Interface changes in a nanobody against a Sphingomonas PqqD family protein

Target, a PqqD family protein from Sphingomonas (possibly a single domain of it): MSADNPTFVRARDLLEAELGDELVALDARDGLCFGFNDVATAIWRQLATPTALSDLVDHLVADYDVTPTQCREDVSAALEIMAEHRLIRTI

Starting nanobody: QVQLQESGGGLVQAGGSLRLSCAASGTTYSINIVGWYRQAPGKERELVAGITSNGSTLYADSVKSRFTISRDNAKNTVYLQMNSLKPEDTAVYYCAAWRGSGISPAYWGQGTQVTVSS

The predicted pose of the binder on its target:
């Protein structure tokens, strides 16, 4: 059930700064600093609250001119990188 | 892969000006965001200014109207013009850069010391 539509939430508190539609963010605890492109920024904003994968995809498809299949691939790739850096966790 | 070198730091009297440079070398073609951070002794590193490849800029409130970030793409160099310097601007200034694809960790320079005497 949840493996097909996992819910993600932020796992780090970051000091964020918006640069146009992009974001830079610093974790003051360990000094890691990340840049997010426009799509990654949109995903990150949604994850301020626990958000299911399907809801992330629906939000981005509505805001960008992409197919649902391409959107899901792009969102999943961004989430994989976020998880690799422990920026998010699954609940 | 990417090396960043800061220059232009030094000792300056309050009210003076300095221009910092951040020169990028290596595989620089995908660098999309460049920023300046600073860290005073005993304090956390903080963002001072940032610039994107499309020219969007950001400034910390503490430096607005006094500092200007700009870029020269032909030289792969980003500048921080610092005017009306105050003793509280004393810090090591670090250049950071990010690639434009997805989510990327920063590349950091070694830092350049800025000391503002009263």

The site combined target strands, including A17, L19, E22, V24 and L32 through F36, with helical residues such as A40, A78, I81, M82 and H85. The nanobody met it with all three CDR loops and part of its framework. Residues are numbered sequentially along each chain, without an antibody scheme. The structures and all effects on binding came from a prediction model, so they are presumably sensible guesses, but none was measured.

The first mutant was W98R in CDR3, where the tryptophan lay against target V24, C33, F34 and G35. It ranked far lower than the start. The model could not place it reliably, probably because a flexible, charged side chain was a poor substitute for a broad ring on this nonpolar patch.

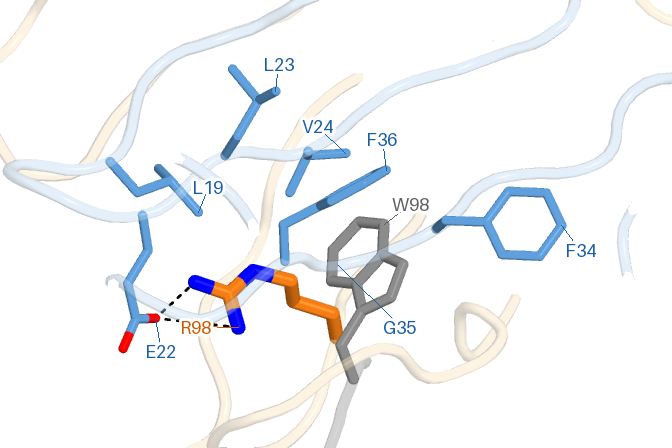
W98R, with the old side chain in gray, the new one in orange and target residues including V24, F34 and G35 in blue. Dashes in these pictures mark polar contacts in a single prediction; the text follows the consensus of the predictions, so the two can differ.

L58Y changed a CDR2 leucine that touched target A17 and L19. It came out ahead in the prediction and became the best design so far. Tyrosine kept the same partners, perhaps covering them while offering a polar tip to water.

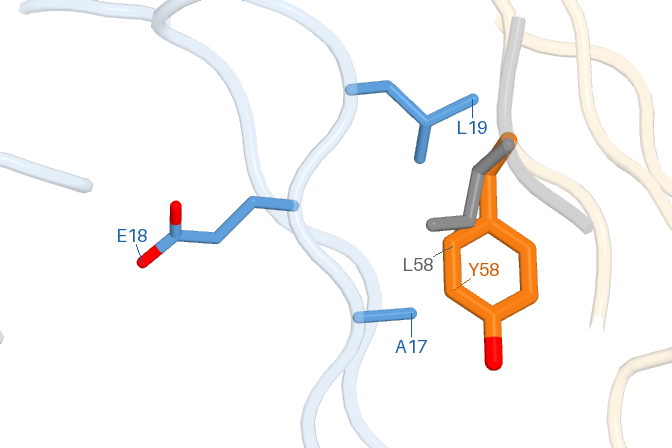
L58Y beside target A17, E18 and L19.

I103V shortened a CDR3 isoleucine nestled among target F34, F36, A40, A78, I81 and M82. It underperformed badly in silico. No dependable complex emerged, suggesting that this hydrophobic pocket needed the full reach of isoleucine.

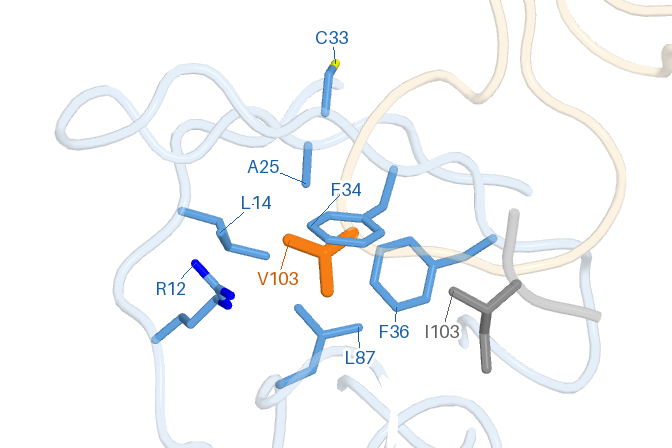
I103V laid onto the earlier design's pose, near target F34, F36 and L87.

G102S added a side chain to a CDR3 glycine whose backbone hydrogen-bonded to that of target N37. The change was computed to be strongly unfavorable. The binding mode became uncertain, possibly because a hydroxyl was ill suited to the nonpolar surface nearby.

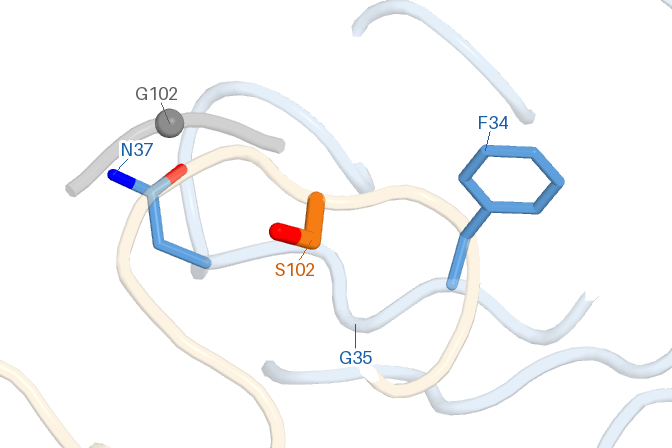
G102S overlaid on the earlier design's pose, with target F34, G35 and N37.

A106V enlarged a CDR3 alanine that rested on target C33 and shared a backbone hydrogen bond with it. The mutant ranked far lower. It had no convincing placement, and a branched side chain may have been awkward where the backbones ran so close.

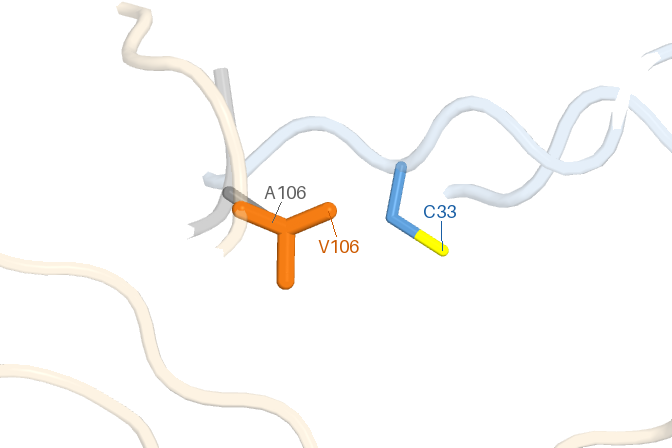
A106V next to target C33.

In CDR1, N32P replaced an asparagine that hydrogen-bonded to target E22. It came out far behind in the prediction, with no trustworthy bound structure. Proline cannot donate that bond and restricts the backbone, and either could have been responsible.

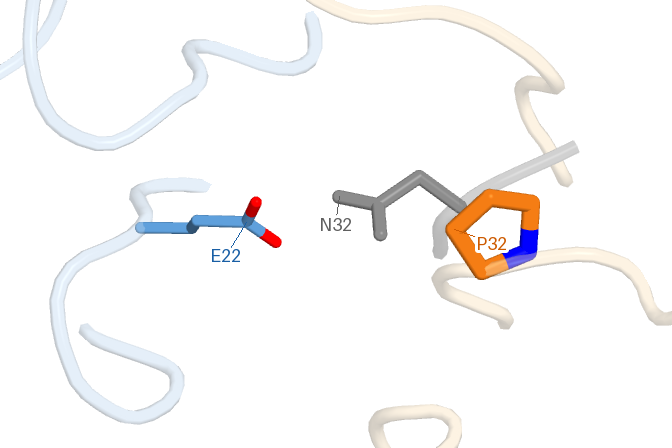
N32P next to target E22.

G100T altered a CDR3 glycine that only grazed target N37. The ranking was essentially unchanged, and the change was not kept. Threonine also just brushed N37, so this position probably contributed little. Elsewhere, binder A106 lost its packing against target C33.

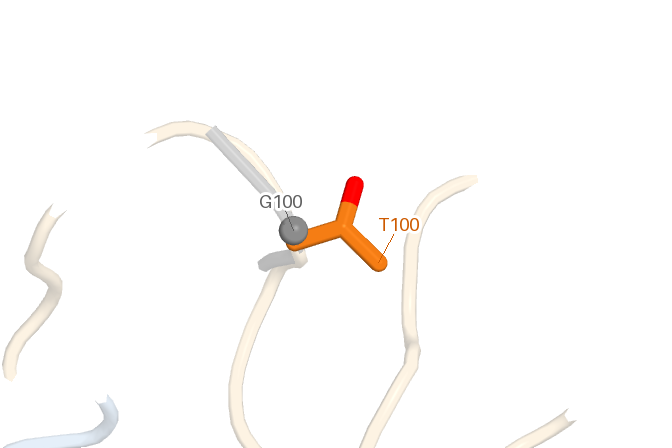
G100T, with no target residue near enough to be drawn.

Y58K exchanged the binder tyrosine that lay over target A17 and L19. It outperformed the tyrosine version in silico and was carried forward. Lysine kept only the L19 contact, while framework R45 of the binder gained one with target L26. A long side chain with a polar end may have suited this spot, though the contacts did not clearly explain the gain.

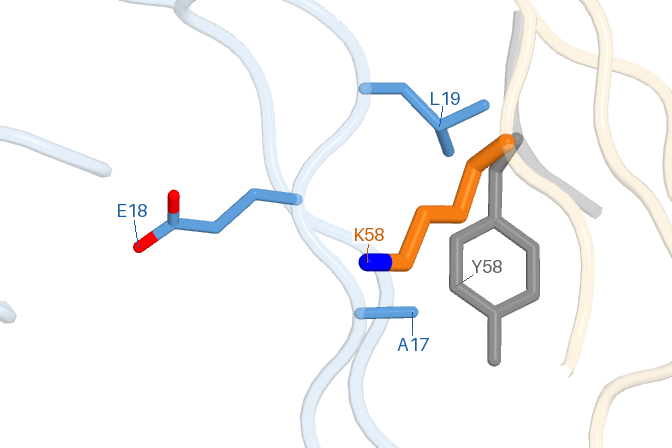
Y58K beside target A17, E18 and L19.

I103T put threonine in place of the binder isoleucine then touching target F34, F36, A40, I81 and M82. It was computed to be highly unfavorable. As with valine, the model found no reliable fit, presumably because a shorter and now also polar side chain left the pocket poorly filled.

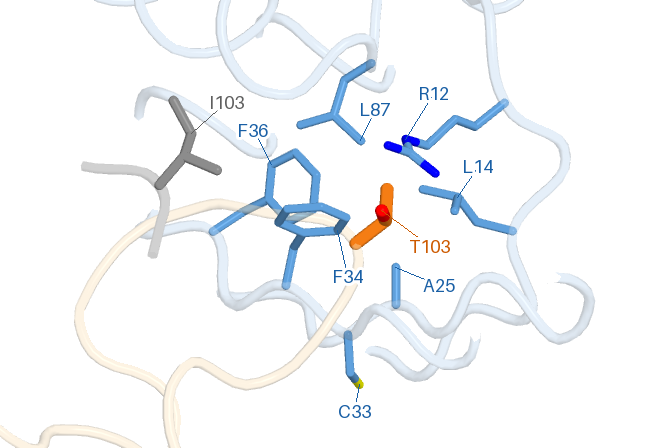
I103T laid onto the earlier design's pose, near target F34, F36 and L87.

G50F introduced a ring at a CDR2 glycine in marginal contact with target L19. This mutant ranked much lower. Its position on the target was unresolved, and the ring probably had too little room between the proteins.

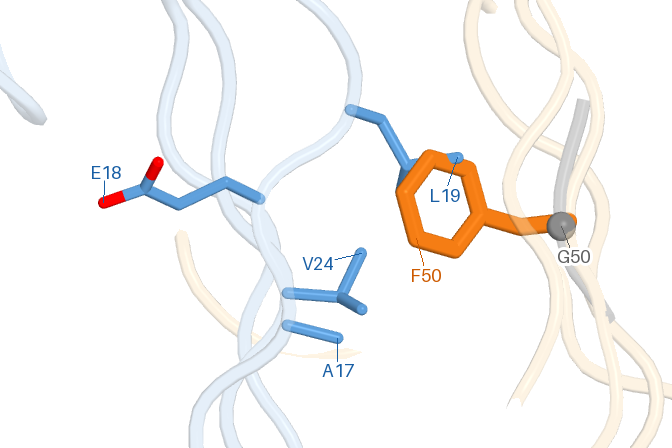
G50F overlaid on the earlier design's pose, with target A17, L19 and V24.

P105L replaced a CDR3 proline that leaned on target H85. The modelled interaction got stronger, and L105 joined K58 in the best design so far. Leucine reached target L32 and F34, likely burying more nonpolar surface. Binder W98 also gained a hydrogen bond to the backbone of target C33, while binder A106 stopped packing against that residue.

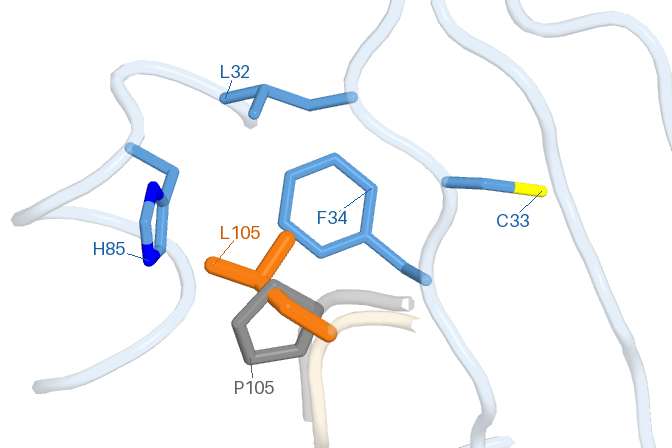
P105L among target L32, C33, F34 and H85.

L105D put an acid in place of that leucine, which covered target L32 and F34. It came out far behind in the prediction. Aspartate only skimmed target C33, F34 and H85, and binder I103 lost touch with target A78. A short, charged group was probably a poor match for so greasy a surface.

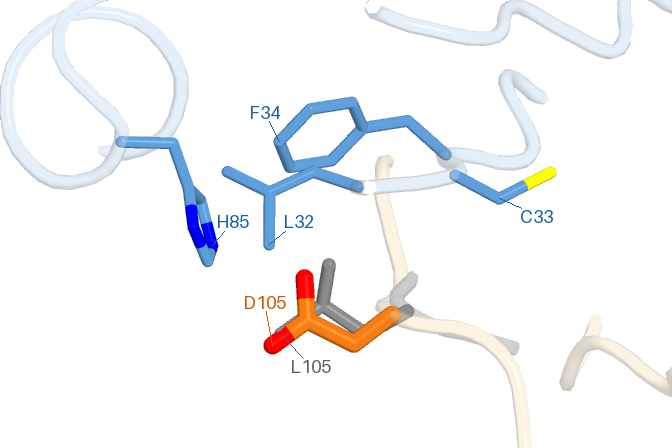
L105D among target L32, C33, F34 and H85.

W98Y swapped the binder tryptophan that spanned target V24, C33, F34 and G35 and now hydrogen-bonded to the C33 backbone. The modelled interaction got much weaker. Tyrosine touched the same residues but lacked the bond. Together with the arginine result, this suggested that the shape of the indole and its NH both mattered.

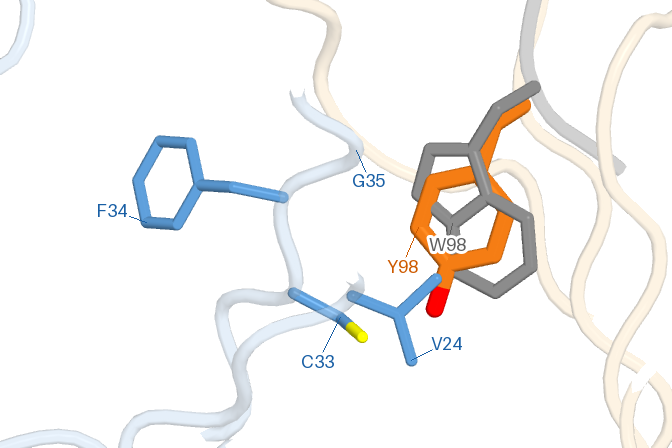
W98Y against target V24, C33, F34 and G35.

S104Y enlarged a CDR3 serine joined to target G35 by a hydrogen bond between backbones. It ranked far lower. Tyrosine kept that bond, lay on G35 and hydrogen-bonded to target E22. Binder A106 regained its packing on target C33, while binder I103 lost target A78. These contacts did not readily explain the drop.

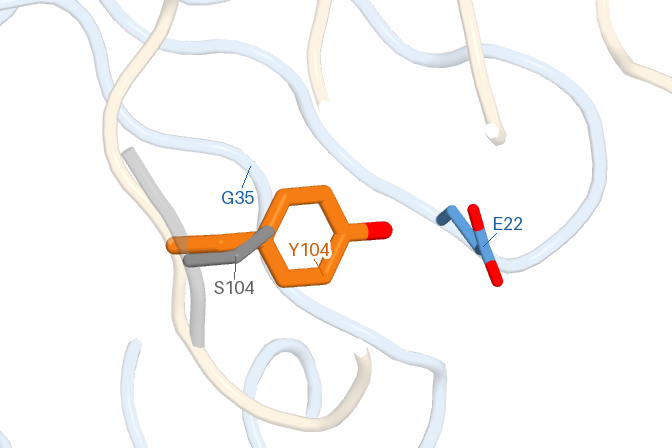
S104Y with target E22 and G35.

G50N placed an amide at the binder glycine that grazed target L19. It was computed to be unfavorable. Both the asparagine and binder I33 now pressed on L19, but I33 left target E22. Added bulk here seemed to disturb the fit, less severely than with phenylalanine.

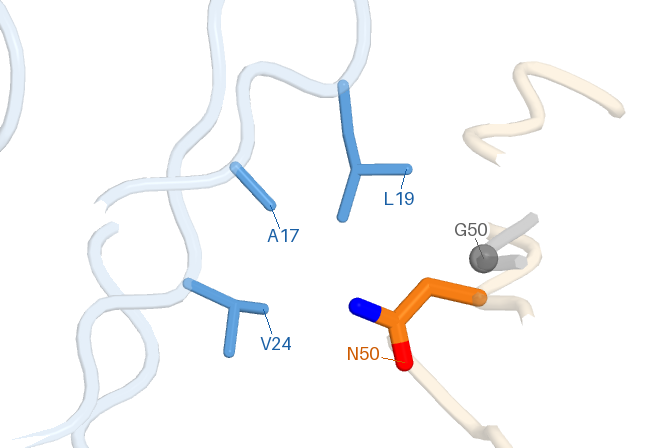
G50N near target A17, L19 and V24.

I33V trimmed a CDR1 isoleucine that sat against target E22 and V24. The mutant underperformed in silico. Valine made only glancing contact with target L19, E22 and V24, apparently being too short to bridge the gap.

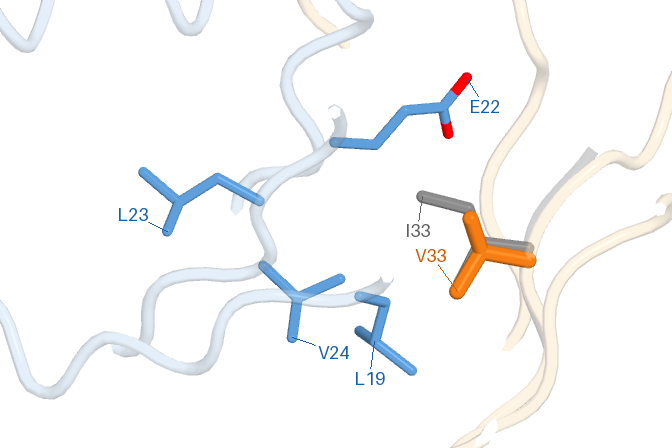
I33V near target L19, E22 and V24.

A106V was tried again, now alongside binder K58 and L105, where the alanine made only its backbone hydrogen bond with target C33. It ranked far lower. Valine kept the bond and touched target C33 and F34, and contacts appeared elsewhere, including a hydrogen bond from binder K58 to the backbone of target E18. However, binder N32 lost target E22, and binder I33 lost both E22 and V24. The extra bulk may have shifted the nanobody at the expense of CDR1.

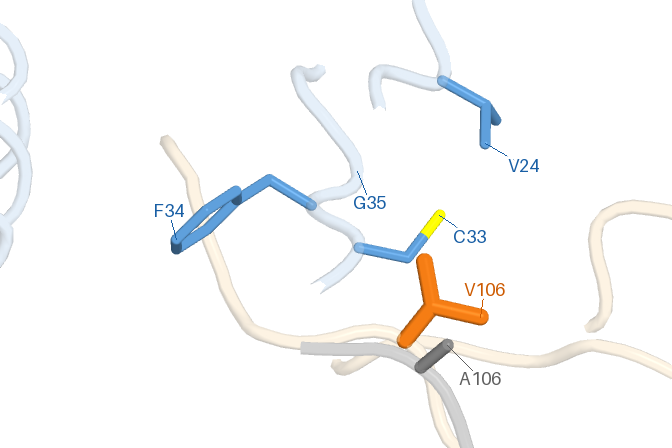
A106V with target V24, C33, F34 and G35.

S104G removed the side chain of the binder serine paired with target G35. The change was computed to be strongly unfavorable. The backbone bond survived and binder V34, Y37 and L47 gained contacts, but binder N32 and I33 let go of the target's E22 and V24 patch. Since tyrosine had also fallen behind, serine may have steadied the loop while taking up little space.

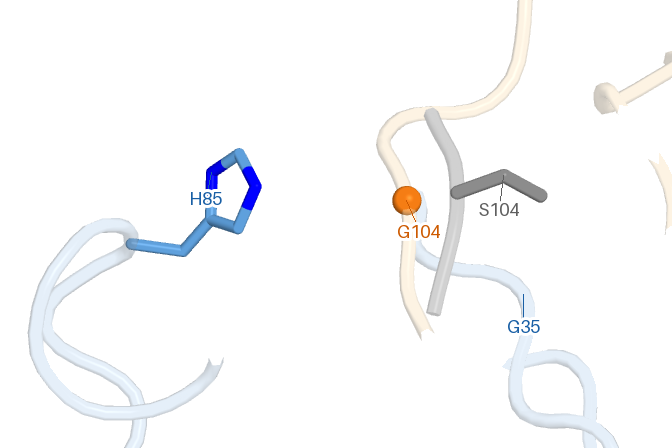
S104G with target G35 and H85.

G102V put a branched, nonpolar side chain on the binder glycine whose backbone paired with target N37. It came out ahead in the prediction and was kept. Valine preserved the hydrogen bond and reached target A78, while binder I103 traded target A40 and A78 for H85 and L87. Nonpolar contact with the helix may explain the contrast with serine, although serine was tried in an earlier design.

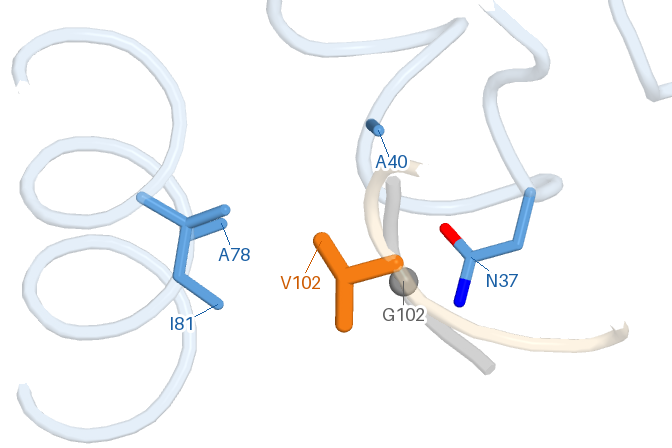
G102V among target N37, A40, A78 and I81.

The best design overall carried L58K/G102V/P105L and ranked far higher than the start, with a confidently predicted interface.

Its sequence: QVQLQESGGGLVQAGGSLRLSCAASGTTYSINIVGWYRQAPGKERELVAGITSNGSTKYADSVKSRFTISRDNAKNTVYLQMNSLKPEDTAVYYCAAWRGSVISLAYWGQGTQVTVSS

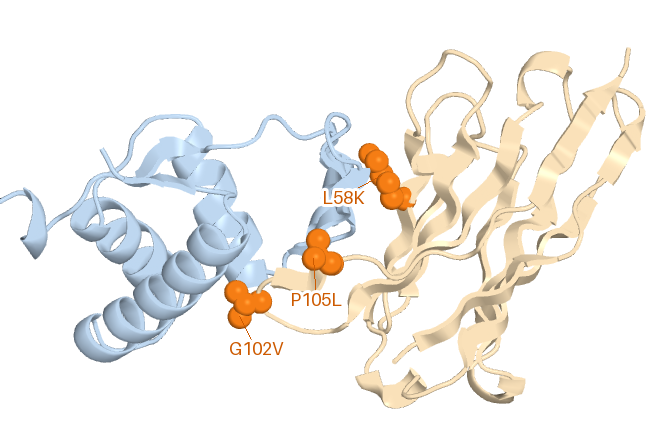
The whole final complex, with the target in pale blue, the binder in pale orange and the side chains changed by L58K/G102V/P105L as orange spheres.

The predictions favored a binder whose CDR3 carried the interface, with backbone hydrogen bonds from positions 102, 104 and 106 to target N37, G35 and C33, respectively. Along that loop they preferred tryptophan at 98 over the target's strands, valine at 102 against its helix, isoleucine at 103 in its hydrophobic pocket, and leucine at 105 on target L32 and F34. Serine at 104 and alanine at 106 were best left alone. Elsewhere in the binder, they favored asparagine at 32 to bond with target E22, isoleucine at 33 to reach target V24, glycine at 50, and a long, polar-tipped residue at 58, with lysine the best of those tried.

The predictions disfavored charge at binder positions 98 and 105, a smaller ring at 98, shorter side chains at 33 and 103, proline at 32, serine at 102, glycine at 104, and added bulk at 50, 104 or 106, even when that bulk made new contacts.